# Editing a minibinder against a Streptomyces winged helix-turn-helix regulator

The target is a winged helix-turn-helix transcriptional regulator from Streptomyces benahoarensis.

Target sequence: MPGVSPRGTYLVIADALRKKIANGAFEEEGIPSEAALMRTHGVARTTVRRALEKLEQEGLIHSVPGVGRVPGAGAERRPLLGRITDFITAQGLAVGDPLPSEARLCEEFSVSRTALRSALSVLEGQGVLQAVHGKGRTIRALPPNTPDS

Starting binder: SPTPADRAFARLLEEFRRQLRELLRRGASKGEIKRLLRRFALRFYKMAHRPEFAKQKAAIMRVYKELVEAMAQ

This is the structural model for those sequences.
Amino acid sequence: MPGVSPRGTYLVIADALRKKIANGAFEEEGIPSEAALMRTHGVARTTVRRALEKLEQEGLIHSVPGVGRVPGAGAERRPLLGRITDFITAQGLAVGDPLPSEARLCEEFSVSRTALRSALSVLEGQGVLQAVHGKGRTIRALPPNTPDS
Amino acid sequence: SPTPADRAFARLLEEFRRQLRELLRRGASKGEIKRLLRRFALRFYKMAHRPEFAKQKAAIMRVYKELVEAMAQ
């Protein structure tokens, strides 16, 4: 049944990795390579990448240039969206202020460009960010800071 | 005077240098050397992102980047 469960398969892989990370695996050597994960799980590279992106969104792994993927450090093991909104508040960015470049944000949050862009698209959909043609993104509305609103 | 964070950074750097010298002394393969570089690049990266190392972050990240560059060779 080709293609029947690519979404389900990547979730199983993500769950397996999440459990190992919770048990302290990969702290010294990092997450196995995409090729190794393909072999272990018998899946295509795109399926592995989807699993890893999900874990990046959850903050459980980070992408470290030149090294690969690693478990997120303690306090950084929380959803990327929240880390970005906290950053906006902590930096004192106001409506109309530019957001730093994607390259700068990838370094700041230790995430792939793909994971970052997905998170930024969510914030654009929420009205927090505005894409300005040829000028990157600016703050359109301050992010909500509590769930009681 | 050196803070605990400065001393921890210095200790990690010395441990890296000690292990690299040993690999070079025994003629270790390029693959073995790259694995050492990767392992320590990760350790420096983790250190640089802990709050107690905020003041040392730029220096630690410079070492990390040098190790990543060395791995590419």

All the structures and binding outcomes here are computer predictions, not laboratory measurements.

## Helix 2 and the target's valines

With Ala41Phe in place, the binder is predicted to underperform its parent, the starting design. Ala41, in the binder's second helix, only grazes the target's Val67. A phenyl ring may need more room than this spot offers, but the design yields no reliable bound pose in which to check.

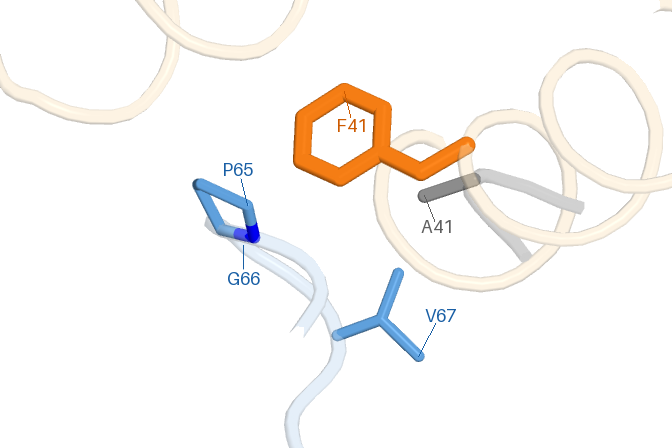
Ala41Phe near the target's Pro65, Gly66 and Val67, with the old side chain in gray, the new one in orange and target residues in blue. These views use one predicted model apiece and draw its polar contacts as dashes; the text goes by what most predictions agree on, which may be fewer bonds.

Looking at Arg38Leu, the predicted binding verdict is unfavorable. The binder's Arg38 hydrogen bonds to the backbone of the target's Glu29 and Val67, and also rests against Val67. Leucine keeps some greasy bulk but has no side-chain donors, which may be why the model cannot place this design with confidence.

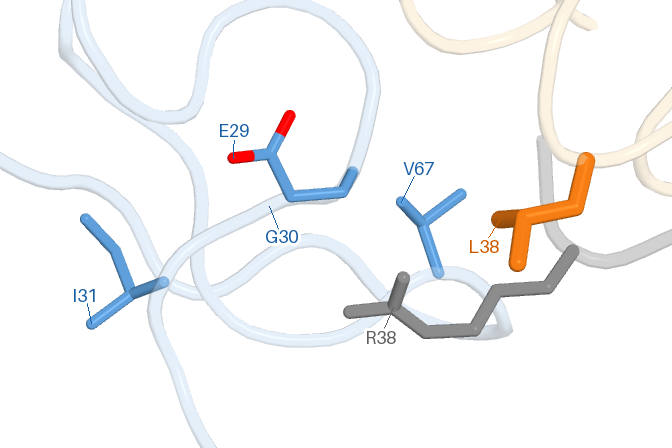
Arg38Leu beside the target's Glu29, Gly30, Ile31 and Val67.

The short version for Tyr45Asn: likely worse binding. The binder's Tyr45 does double duty, packing against the target's Val64 and hydrogen bonding to its Ser110. Asparagine can hydrogen bond too, but probably lacks the reach and surface for both jobs. No dependable pose emerges.

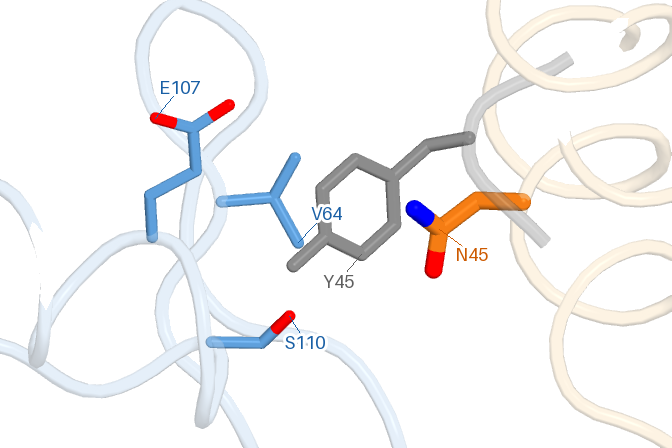
Tyr45Asn near the target's Val64, Glu107 and Ser110.

Here's what Arg38Met/Leu42Ile does to this binder: it lowers predicted affinity. Methionine cannot make Arg38's hydrogen bonds, and isoleucine reshapes the side chain that sits against the target's Val70. The pose is uncertain, and either edit could be responsible.

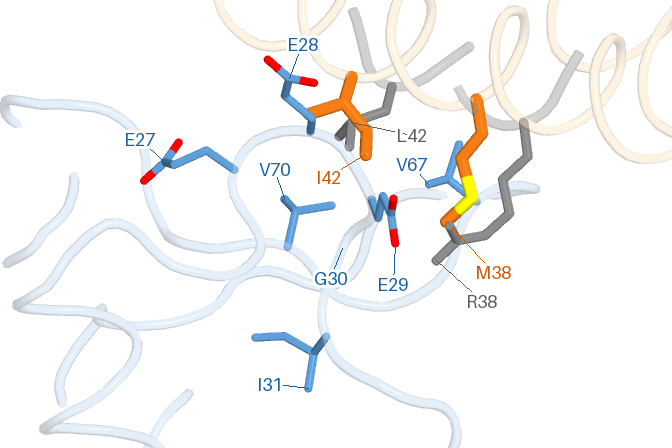
Arg38Met/Leu42Ile with the target's Glu27 to Ile31, Val67 and Val70.

With Lys46Met in place, the binder roughly matches the parent in predicted binding. Lys46, further along helix 2, forms a salt bridge with the target's Glu27 and a hydrogen bond to its backbone. Methionine instead leans on the target's Glu27, Val70 and Pro71, and the pose shifts, bringing the binder's His49 against the target's Ala73. The new packing seems to offset the lost polar contacts. The parent stays.

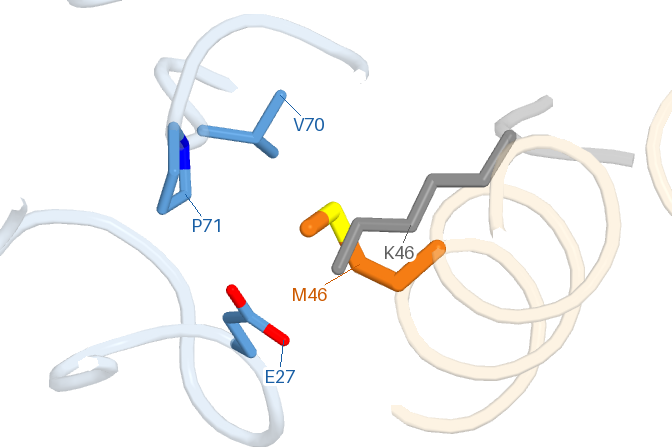
Lys46Met among the target's Glu27, Val70 and Pro71.

Looking at Arg38Val/Tyr64Lys, the computed verdict is unfavorable, and the binding geometry is unresolved. Valine gives up Arg38's backbone hydrogen bonds. Lysine replaces a tyrosine in the binder's third helix that packs on the target's Val64 and hydrogen bonds to the backbone of Pro65. The two losses cannot be separated here.

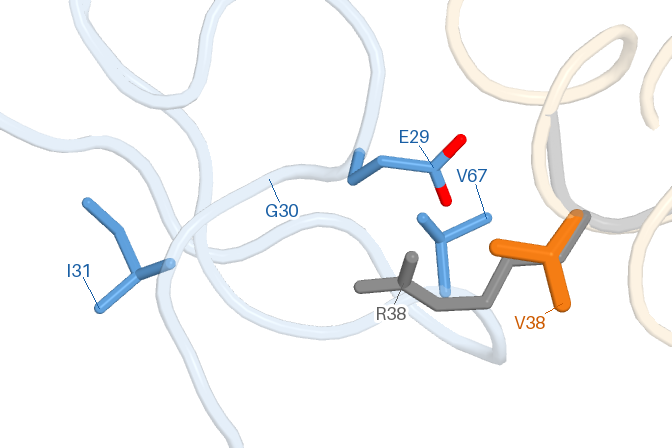
Arg38Val, laid onto the parent's pose, near the target's Glu29, Gly30, Ile31 and Val67.

The short version for Lys46Trp: likely better binding. In place of lysine's link to the target's Glu27, the indole ring spreads across the target's His62, Val64, Val70, Ala73 and Ser110. A broad, rigid ring plausibly covers this partly hydrophobic patch better than slender lysine or methionine can.

Elsewhere, the binder's Arg39 settles against the target's Glu28, while its Lys57 comes close to the target's Arg104, a potentially repulsive pairing. This design becomes the parent.

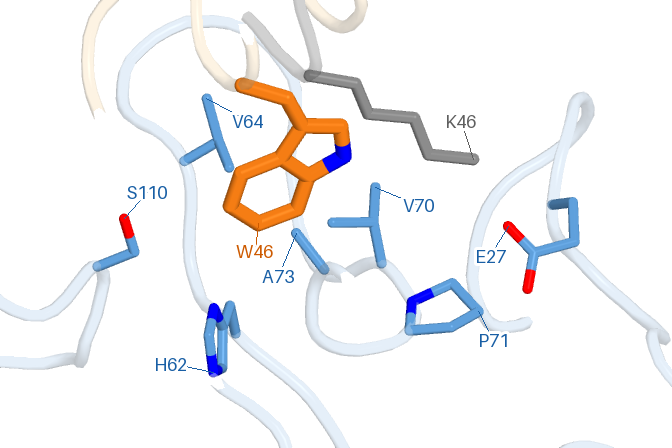
Lys46Trp with the target's Glu27, His62, Val64, Val70, Ala73 and Ser110.

Here's what Leu42Pro does to this binder: it sharply raises predicted affinity. In the current parent, Leu42 touches the target's Val64, Val67 and Val70, whereas proline keeps just Val70. The binder's Arg35 gains a salt bridge and packing with the target's Glu29, which Arg38 now also leans on. Meanwhile, the binder's Tyr45 loses its hydrogen bond to the target's Ser110, and Tyr64 comes off the target's Val64.

That mixed exchange does not account for so large a gain. Proline lacks a backbone NH and often bends helices, so it may change how helix 2 meets the target. The edit is carried forward.

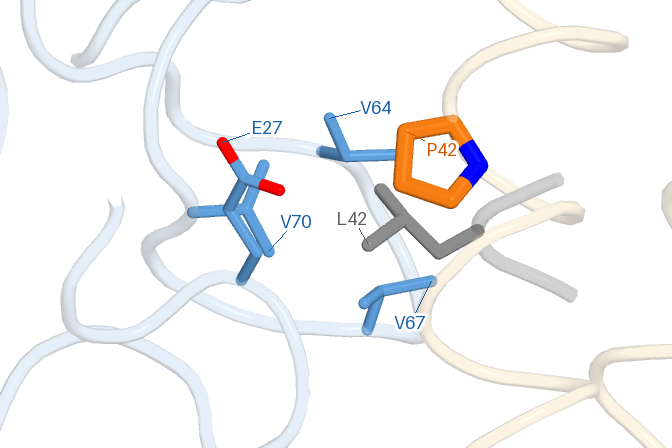
Leu42Pro near the target's Glu27, Val64, Val67 and Val70.

## The acidic loop and the patch around His62

With Arg39Phe in place, the binder is predicted to fall far short of the parent. Arg39 in helix 2 rests on the target's Glu28, while phenylalanine contacts Glu27, Glu28 and Ser118 in a shifted pose. The binder's Arg38 picks up packing and a backbone hydrogen bond at the target's Glu28, and Arg43 pairs with Glu27.

However, the binder's Arg35 lets go of the target's Glu29, and Tyr45 loses a hydrogen bond to the backbone of the target's Glu107. Removing a positive charge beside this run of glutamates may be part of the cost.

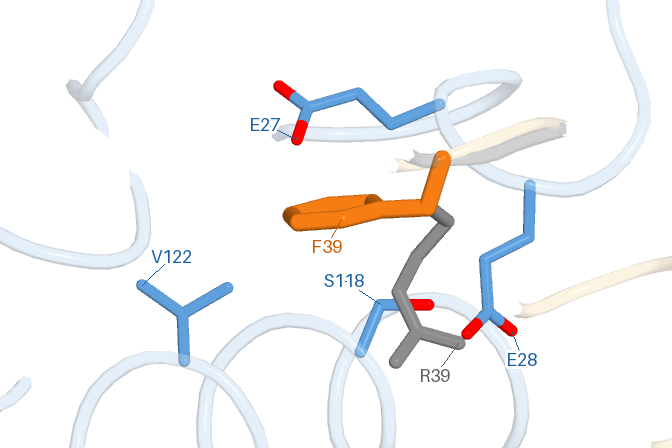
Arg39Phe, with the old binder laid onto the new pose, near the target's Glu27, Glu28, Ser118 and Val122.

Looking at Arg35Lys/Trp46His, the predicted verdict is strongly unfavorable. The binder's Arg35 packs and forms salt bridges with the target's Glu28 and Glu29, but lysine finds no lasting partner. Trp46 in this parent hydrogen bonds to the target's His62 and Ser110 and covers a patch extending from Val64 to Glu76. The smaller histidine holds on to only His62 and Ala73.

The binder's Arg50 also loses its salt bridge to the target's Glu76, although Tyr64 returns to the target's Val64. Both edited sites lose contacts, so neither can take the blame alone.

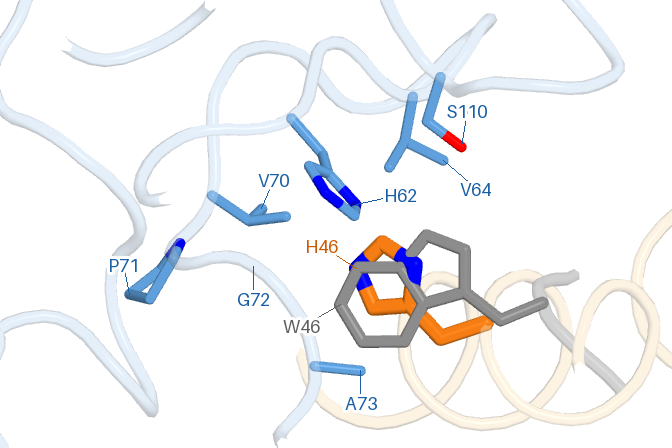
Trp46His among the target's His62, Val64, Val70, Gly72, Ala73 and Ser110.

The short version for Gln19Arg/Arg39Phe: likely better binding. Gln19, in the binder's first helix, has no steady contact with the target, but arginine reaches a salt bridge with Glu28. Phe39 lies against the target's Glu27 and Glu28. The binder's Arg38 again engages Glu28 and Arg43 pairs with Glu27, while Arg35 releases the target's Glu29 and Arg38 loses its hydrogen bond to Val67.

Arg39Phe fared badly alone, so Gln19Arg makes the difference between those two designs. It plausibly restores positive charge at the acidic loop from another direction, leaving the ring free to pack. Both edits enter the parent.

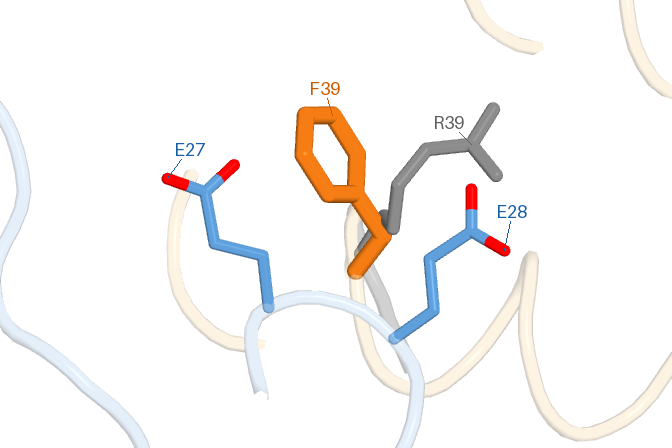
Arg39Phe beside the target's Glu27 and Glu28.

## Helix 3 and the loop before it

Here's what Tyr64Glu does to this binder: it greatly lowers predicted affinity, leaving no trustworthy pose. The binder's Tyr64 hydrogen bonds to the backbone of the target's Pro65. Glutamate is shorter and normally cannot donate a hydrogen bond, so it is probably a poor partner for a backbone carbonyl.

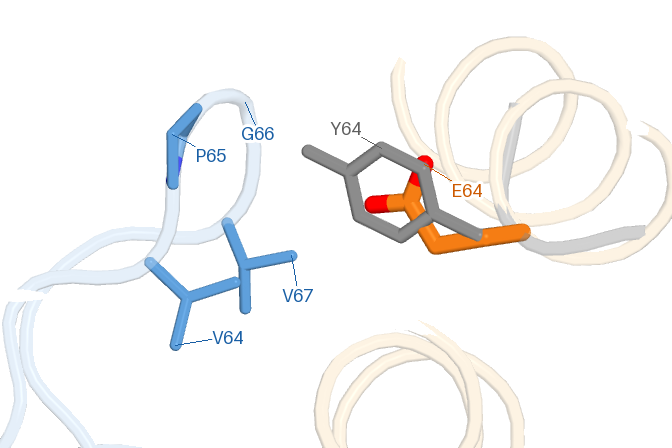
Tyr64Glu, laid onto the parent's pose, near the target's Val64, Pro65, Gly66 and Val67.

With Arg50His in place, the binder is expected to trail the parent by a wide margin. Arg50, in the loop after helix 2, forms a salt bridge with the target's Glu76. Histidine, shorter and mostly neutral, makes no stable contact. The binder's Arg38 also loses its hydrogen bond to the target's Glu28, and Tyr45 its contacts with Glu107 and Ser110. That salt bridge may therefore help seat the whole helix.

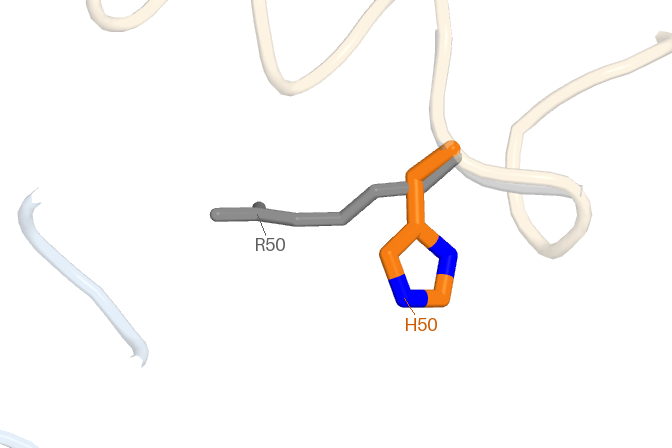
Arg50His, with the old binder laid onto the new pose and no target residue close enough to be drawn.

## The contact faces of helices 2 and 3

Looking at Pro42Val, the modelled verdict is strongly unfavorable. The binder's Pro42 now touches the target's Val67 and Val70, while valine touches only Val70. The binder's Arg38 swings from the target's Glu28 back to Val67, and Tyr45 stops packing on Ser110. Since both leucine and valine do much worse than proline, backbone shape may matter more here than hydrophobic size.

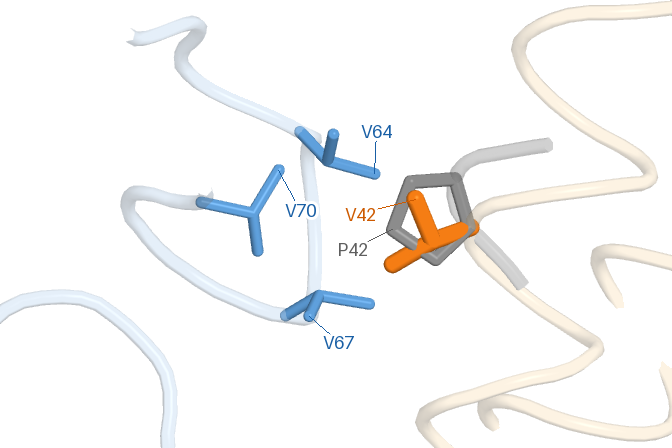
Pro42Val near the target's Val64, Val67 and Val70.

The short version for Phe39Tyr: likely little or no change in binding. Either ring lies against the target's Glu27 and Glu28, and the added hydroxyl finds no new partner. The parent keeps phenylalanine.

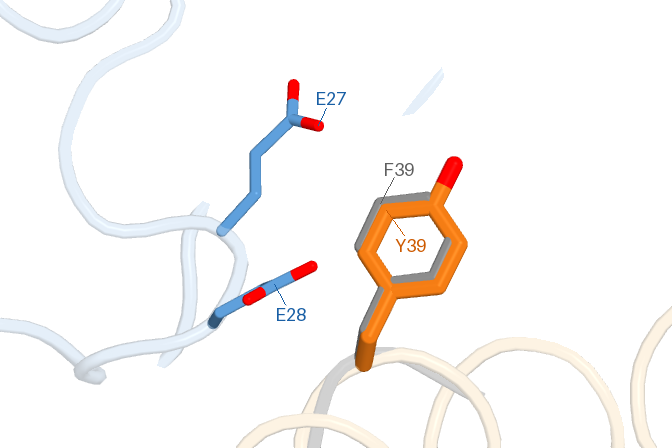
Phe39Tyr beside the target's Glu27 and Glu28.

Here's what Tyr45Leu does to this binder: it cuts predicted affinity steeply, and no convincing pose remains. The parent's Tyr45 packs against the target's Val64, Pro65 and Ser110 and hydrogen bonds to the backbone of Glu107. With polar asparagine and greasy leucine both falling short, the site seems to want a long ring with a polar tip.

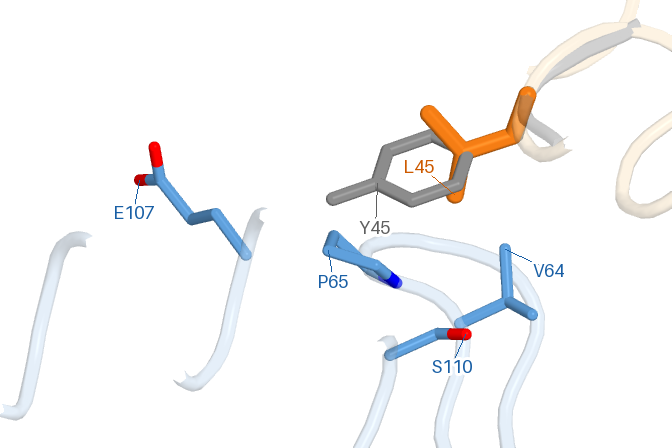
Tyr45Leu, laid onto the parent's pose, near the target's Val64, Pro65, Glu107 and Ser110.

With Phe39Arg in place, the binder is predicted to underperform the parent. The restored arginine trades ring packing for salt bridges with the target's Glu27 and Glu28, but the binder's Arg43 loses its own bridge to Glu27. With Arg19 present, another arginine may simply compete for glutamates that already have partners. The preferred residue at position 39 appears to depend on its neighbors.

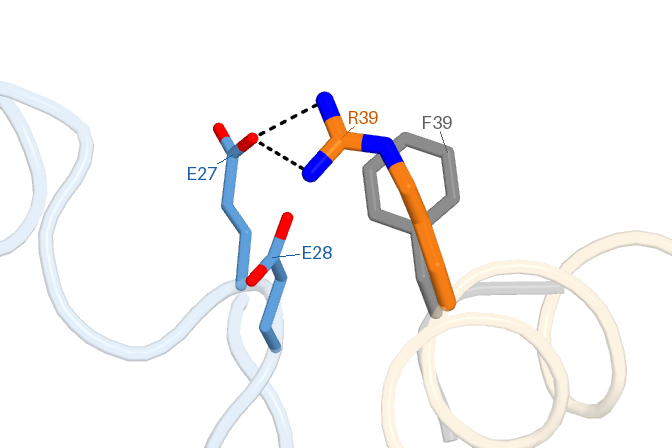
Phe39Arg beside the target's Glu27 and Glu28.

Looking at Phe39Tyr/Tyr64Leu, the predicted verdict is strongly unfavorable, with no reliable pose. Phe39Tyr was about neutral alone, which points to Tyr64Leu. Like glutamate, leucine cannot supply the tyrosine's hydrogen bond to the backbone of the target's Pro65.

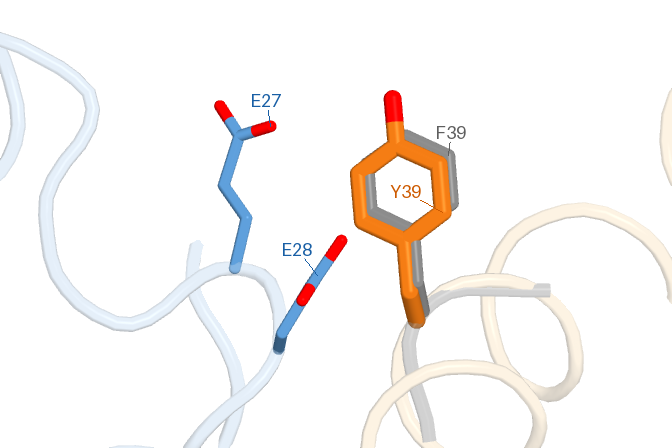
Phe39Tyr, laid onto the parent's pose, near the target's Glu27 and Glu28.

## What this target wants from a binder

The best design combines Gln19Arg/Arg39Phe/Leu42Pro/Lys46Trp. It is predicted to bind far better than the starting binder, and its modelled interface is a confident one.

Final binder: SPTPADRAFARLLEEFRRRLRELLRRGASKGEIKRLLRFFAPRFYWMAHRPEFAKQKAAIMRVYKELVEAMAQ

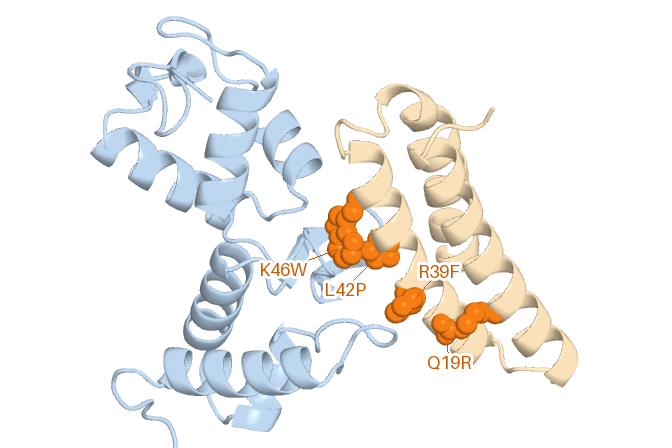
The whole final complex, with the target in pale blue, the binder in pale orange and the side chains that differ from the start as orange spheres.

The predictions favor an interface built mainly on the binder's helix 2. They favor tryptophan at 46 across the target's His62, Val64 and Val70, proline at 42 against Val67 and Val70, and tyrosine at 45 reaching from Val64 to the backbone of Glu107. On helix 3, they favor tyrosine at 64 for its hydrogen bond to the target's Pro65. The binder's Val68 and Met71 also touch the target's Gly66 and Val67, though neither was edited.

Around that core, the predictions favor well-placed arginines. The binder's Arg19, Arg35, Arg38 and Arg43 meet the target's Glu27 to Glu29 loop, and Arg50 reaches Glu76. Phenylalanine or tyrosine suits position 39 provided Arg19 is there too.

The models argue against a large ring at 41, nonpolar replacements for Arg38, histidine at 50, and giving up either Pro42 or the tyrosines at 45 and 64. They also caution against adding positive charge where the target's glutamates are already paired.